User: How does a nanobody grip a surface where greasy side chains lie among charged ones? The site spans helices and a loop of an ATP-binding region ATPase domain protein from Isoptericola.

Target: MTLLEAAPPAELTEVEAWTVCGVDDVAHVRARLEDALAAAPGGRVLDAKARDRIILVASELATNAVRHGSQPVTLRLLGHGSTFVVDVVDHRPDAPPVVGTAGAGTGGFGLILAARAAKGLGWFRAQGAKHVWAQFA

Starting nanobody: QVQLVESGGGLVQPGGSLRLSCAASRSISRFFGMGWYRQAPGKERESVASHFIGGIILYADSVKGRFTISRDNAKNTVYLQMNSLKPEDTAVYYCTTFDSRREERSWGQGTQVTVSS

The predicted pose of the binder on its target:
């Protein structure tokens, strides 16, 4: 499966953004994302299941960017109303995201997990960077 | 450091059923997910079924419709119900956790499932 090359919906504004410096940093950034979702007005209408899906996919995308992209890596939370987008930015725009095979060997699940958990999934290039994003609600 | 203990493996005839259990030493609600992998002799370990937070469940294509993963948070236990077993399902089955880094997993010791006439 190849991800659609497209920008996310245009009406979203950045709620918050965090630099992800390495794999060990993903857990810390995840905690800040949890706090940002709890504080956002649209986040208060998300049930626990919806919040968990955002956290799960954000962690997967950030880990992929750290491992296979180039620094700096940024996790962005975008929002409008009850719609959220997680946008992970790295600086390897010439390496399009690849959907891996779920669970082959002891490896991870790649973007298949994101495809199952998110309403939309895509990527695009801008300003020397690569964006991989997932939309929820 | 979570300890995982599998049980429920054994010898069964083709078409039979088994239920595997994996008891965790800590609350399983804090992990991104838990799942079952299997390894047949001479083959790589492969994912069988995984249960993630957010209600996301993934199955290998070879087991869809026959296997069901479930979890009981109160008992810190994950189950794999295996129906319509085939000789190809013969393997050591391992329970595992998924953490935030995805490459550091806790694994059980494994339980043998043998499907033979």

Reply: It has to cover the hydrophobic groups while leaving the charges water or a partner. All structures and outcomes here are computed rather than measured, and real binding may differ. Numbering runs sequentially along each chain, not by an antibody scheme. Each mutant is compared with the incumbent, the best design so far.

User: Binder F32, in CDR1, rests against target R30, I55, L56 and S59. Does F32Y make the binder less sticky?

Reply: Yes, it is predicted to be less sticky. The tyrosine keeps only target L56, suggesting that the added hydroxyl is poorly accommodated in this setting.

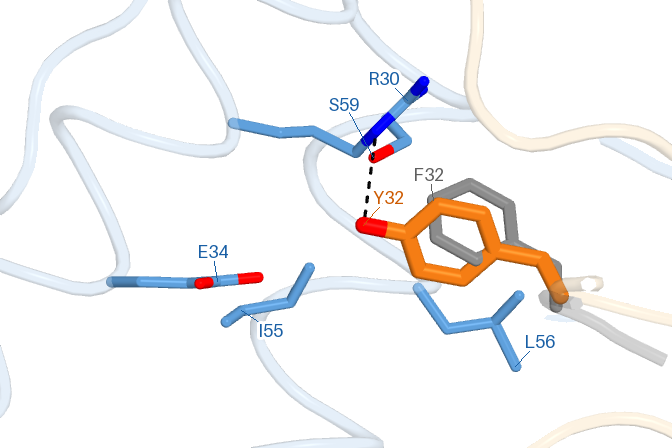
F32Y beside target R30, I55, L56 and S59, with the old side chain gray, the new one orange and the target's residues blue. Only one of the repeated predictions is pictured each time, with dashes for its possible hydrogen bonds; only those that persist from model to model count as bonds in the text.

User: In CDR2, binder I53 touches target D52 and L56, while binder I56 touches target R53, R116 and A117. Is binding lower or higher after I53N with I56L?

Reply: Much lower, by prediction, and the binder has no reliable placement. Either asparagine's polarity or leucine's different branching could spoil the fit.

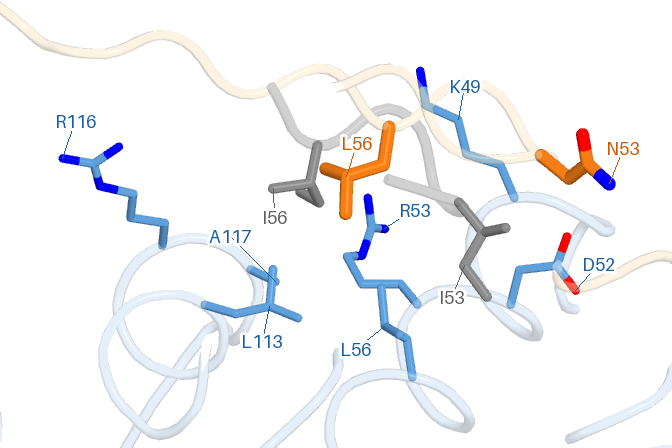
I53N and I56L near target D52, R53, L56, R116 and A117.

User: Binder G33, in CDR1, has no steady contact. What is the net effect of G33Q?

Reply: Essentially none is predicted, so the starting design stays. The glutamine reaches target F109 and the pose shifts. Binder E103 meets target A27 and forms a salt bridge with target R30, but binder F32 loses target I55 and binder F98 loses target F109. The gains and losses may cancel.

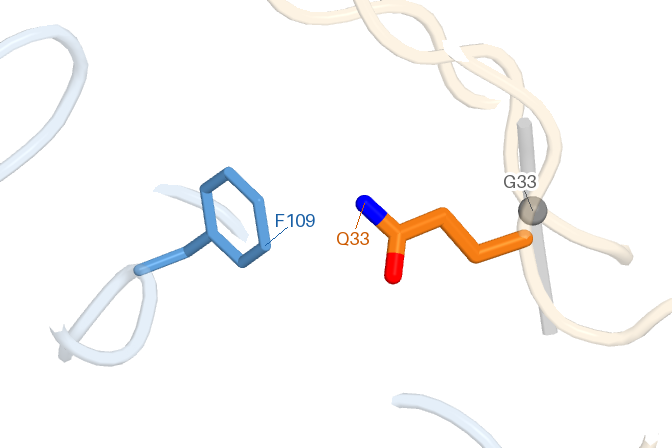
G33Q beside target F109.

User: Does I53D, replacing the binder isoleucine against target D52 and L56, improve affinity?

Reply: No, predicted affinity drops sharply, and no dependable pose emerges. A carboxylate would probably repel target D52 and cover the leucine poorly.

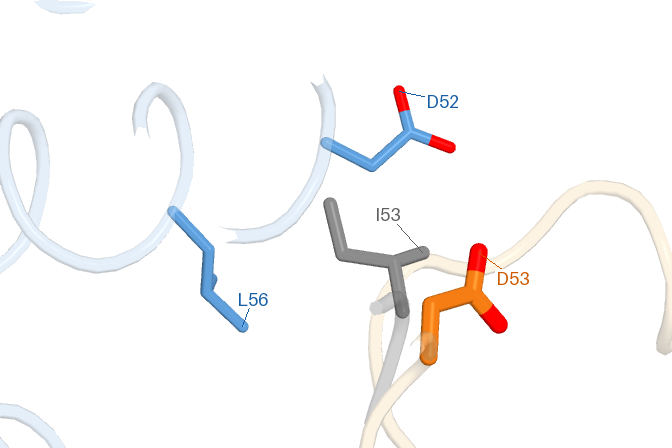
I53D beside target D52 and L56.

User: Binder M34, in CDR1, makes no lasting contact, and binder G55, in CDR2, grazes target K49 and R53. With M34V and G55D, is the binder less sticky?

Reply: No, it is modelled as stickier, and this mutant becomes the incumbent. The valine has no steady contact either, and the aspartate only grazes the same pair. An acid near two positive charges may help, but the contacts do not explain the gain, and neither swap can be credited alone.

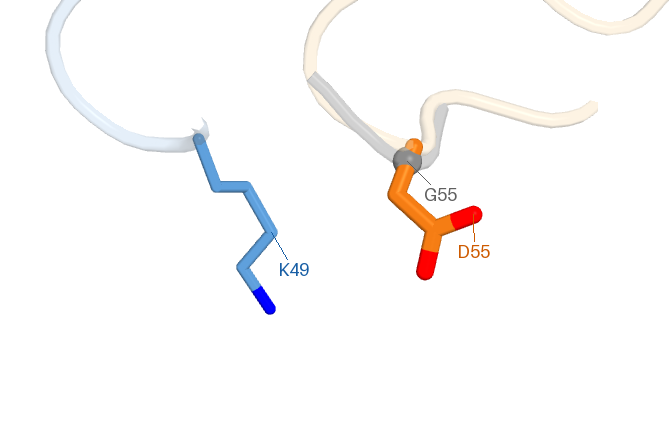
G55D beside target K49.

User: On this incumbent, binder G33 still lacks a steady partner. Is binding lower or higher after G33Q?

Reply: Higher, as computed, so the swap is kept. The glutamine just brushes target F109. Binder D55 gains a salt bridge with target K49, and binder E103 gains one with target R30 while touching target A27. Binder F98 and R101 let go of target F109 and A27, respectively. The D55 bridge, unavailable to the earlier G33Q mutant, may tip the balance.

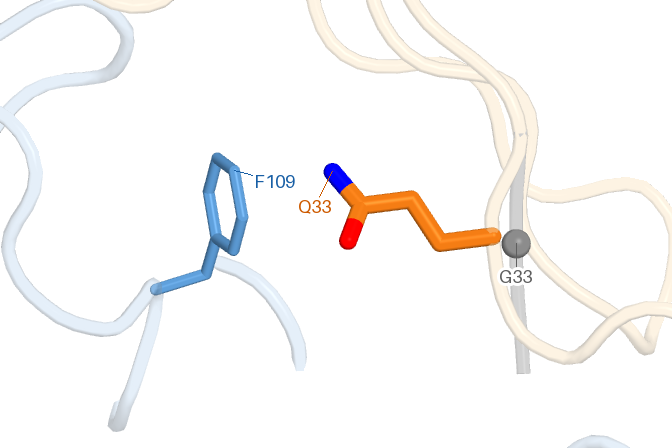
G33Q with target F109.

User: Binder I53 now lies against target D52, I55 and L56. What is the net effect of I53T?

Reply: A large predicted loss in binding. Threonine hydrogen-bonds to target D52 and keeps target L56, but loses target I55. The bond apparently cannot repay the missing hydrophobic bulk.

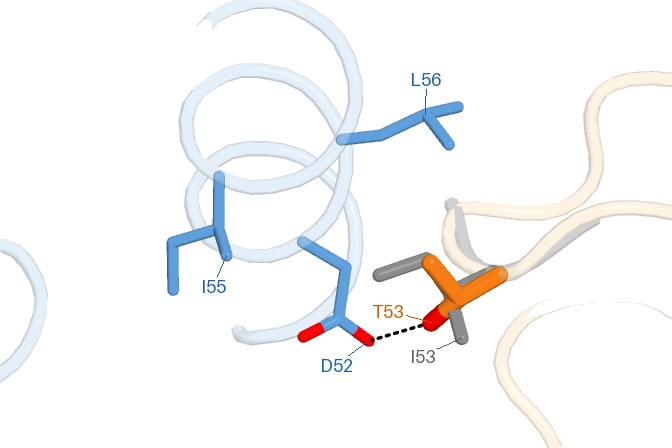
I53T among target D52, I55 and L56.

User: Binder I56 nestles among target R53, L56, R116 and A117. Does I56E improve affinity?

Reply: No, expected affinity falls steeply, with no trustworthy pose. Two arginines might seem to invite an acid, but their stems are hydrocarbon, and with the leucine and alanine they probably form a nonpolar seat.

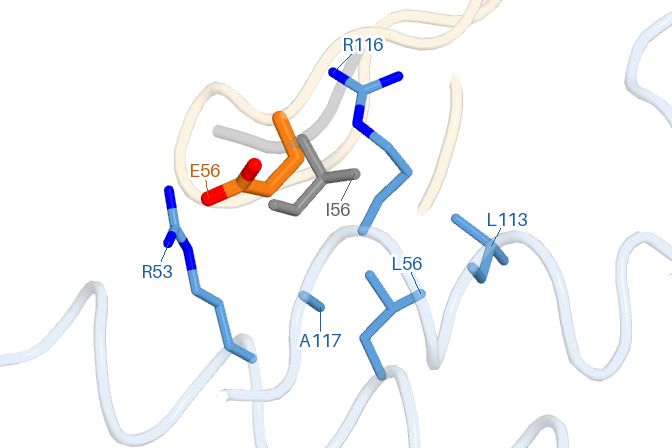
I56E laid onto the earlier design's pose, near target R53, L56, R116 and A117.

User: Binder S50, in CDR2, only skims target F109. Does S50D make the binder less sticky?

Reply: Yes, far less sticky in the prediction, which cannot place it with confidence. Burying a charge beside the aromatic ring is a plausible cost.

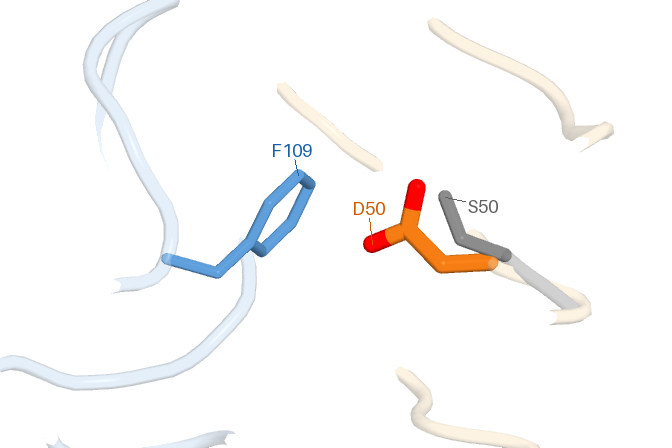
S50D laid onto the earlier design's pose, beside target F109.

User: Binder F32 currently leans on target L56 and S59. Is binding lower or higher after F32I?

Reply: Predicted binding is much lower. Isoleucine makes only glancing contact with target L56, S59 and T106, and binder D55 loses its bridge to target K49. A short, branched side chain seems unable to match the ring's reach.

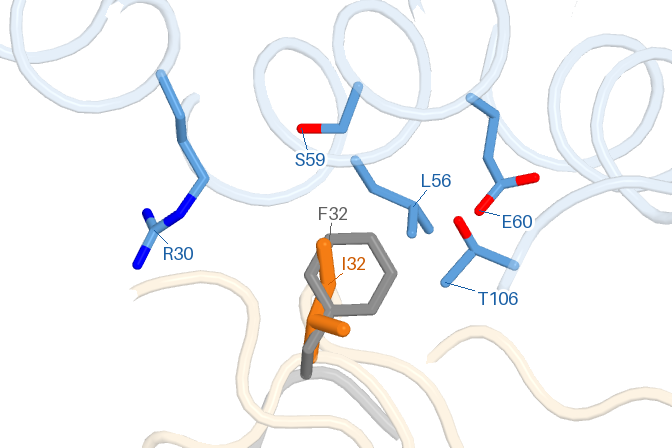
F32I near target L56, S59 and T106.

User: Binder F52, in CDR2, covers target L56, F109 and L113. What is the net effect of F52M?

Reply: A heavy loss in computed binding. Methionine retains only target L56, although binder R30 gains a salt bridge with target D52. A slender, flexible chain probably cannot span this patch as a ring does.

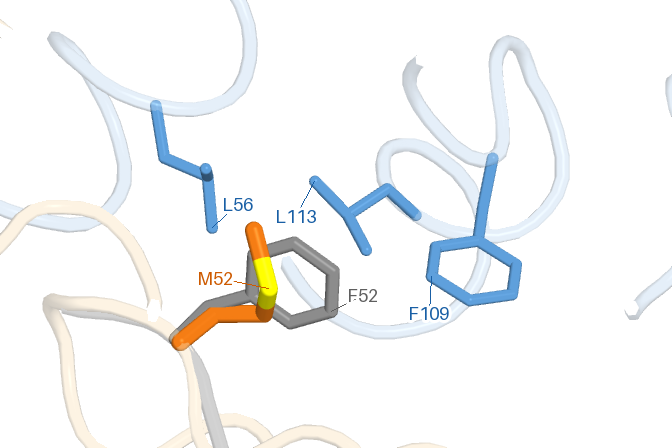
F52M with target L56, F109 and L113.

User: Binder F52 sits on that patch, and the backbone of binder G54 hydrogen-bonds to target R53. Does F52Y with G54A improve affinity?

Reply: No, modelled affinity drops greatly. Tyrosine keeps all three partners and bonds to the backbone of target T106, while alanine touches target D52 and loses the bond to target R53. Target I55 trades binder I53 for binder F32, and binder S50 settles against target F109. The methyl may disturb the loop, or the hydroxyl may be costly to bury; this mutant cannot separate the two.

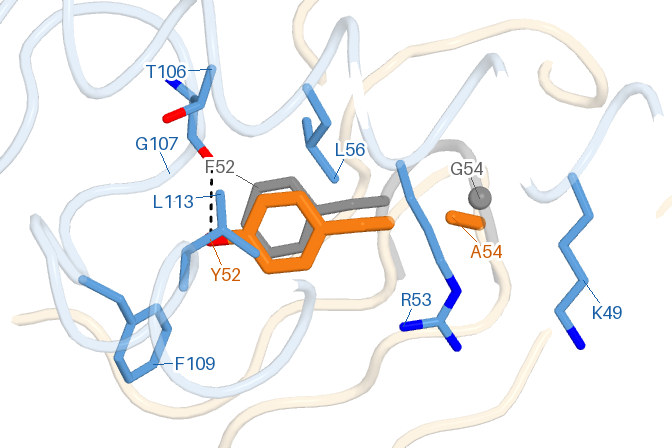
F52Y and G54A near target R53, L56, T106, F109 and L113.

User: Does F52I, removing the binder's ring from target L56, F109 and L113, make it less sticky?

Reply: Yes, it is expected to be far less sticky, and its position becomes uncertain. As with methionine, hydrophobicity without the ring's shape appears insufficient.

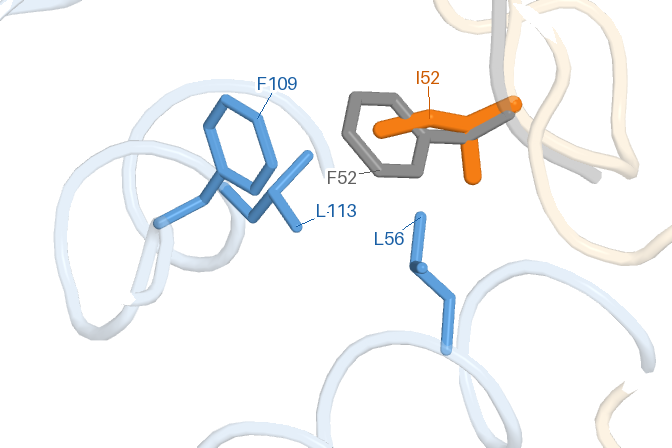
F52I laid onto the earlier design's pose, with target L56, F109 and L113.

User: Binder F32 still contacts target L56 and S59. Is binding lower or higher after F32Y on this incumbent?

Reply: Higher, by prediction, making it the new incumbent. Tyrosine keeps both contacts and adds a hydrogen bond to target E60. The same swap hurts the starting design, so the intervening changes probably position the ring where its hydroxyl finds a partner.

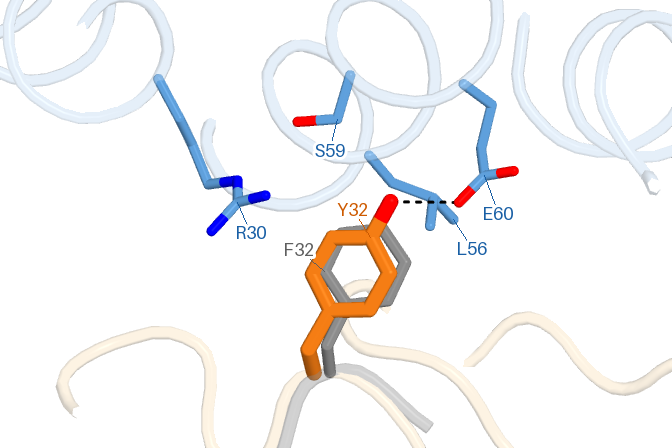
F32Y near target L56, S59 and E60.

User: Here binder I53 touches target D52 and L56. What is the net effect of I53K?

Reply: A large net loss in predicted binding. Lysine forms a salt bridge with target D52, and the backbone of binder S100 bonds to target R30, but the lysine leaves target L56. Nonpolar packing seems worth more here than charge pairing.

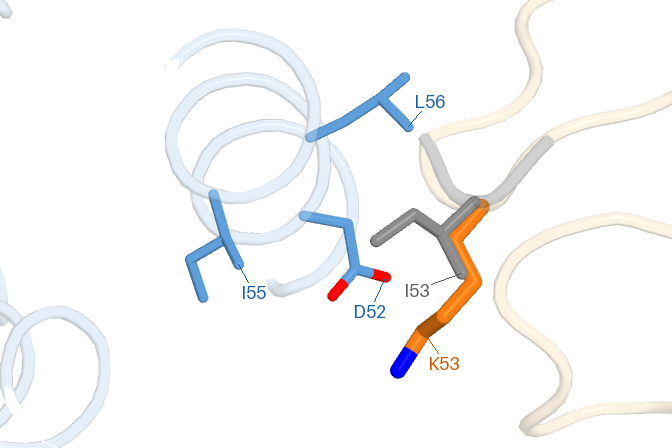
I53K with target D52, I55 and L56.

User: Which design is best overall?

Reply: The incumbent carrying F32Y, G33Q, M34V and G55D. It is predicted to bind far better than the start, with a confidently modelled interface.

Final nanobody: QVQLVESGGGLVQPGGSLRLSCAASRSISRFYQVGWYRQAPGKERESVASHFIGDIILYADSVKGRFTISRDNAKNTVYLQMNSLKPEDTAVYYCTTFDSRREERSWGQGTQVTVSS

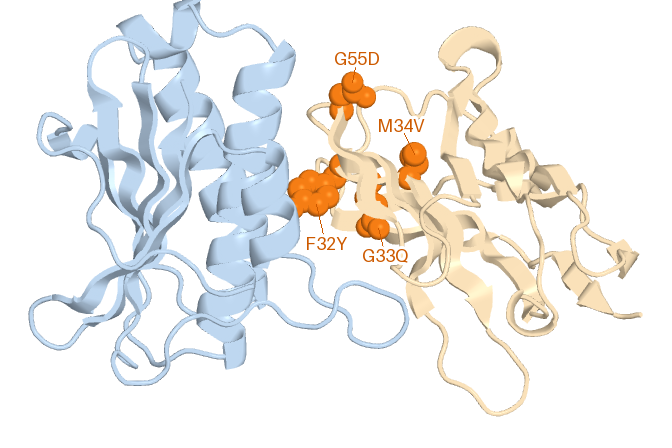
The final complex, with the target pale blue, the binder pale orange and side chains that differ from the start as orange spheres.

User: What does this target want from a binder?

Reply: The predictions favor a hydrophobic core supplied by CDR2: phenylalanine at binder 52 over target L56, F109 and L113, and isoleucines at binder 53 and 56. Binder L58 extends that cover, and the backbones of binder G54 and I57 bond to target R53 and R116, though none of these three is tested alone.

Around the core, they favor matched polar groups. Binder Y32 bonds to target E60, binder D55 pairs with target K49, and binder E103 with target R30, with binder Q33 apparently helping indirectly. Context matters: Q33 helps only with V34 and D55 present, and Y32 only in the design carrying all three.

They disfavor polar or charged residues at binder 53, acids at binder 50 and 56, losing the ring at binder 32 or 52, and combining F52Y with G54A. Avoid trading core packing for a new hydrogen bond or salt bridge.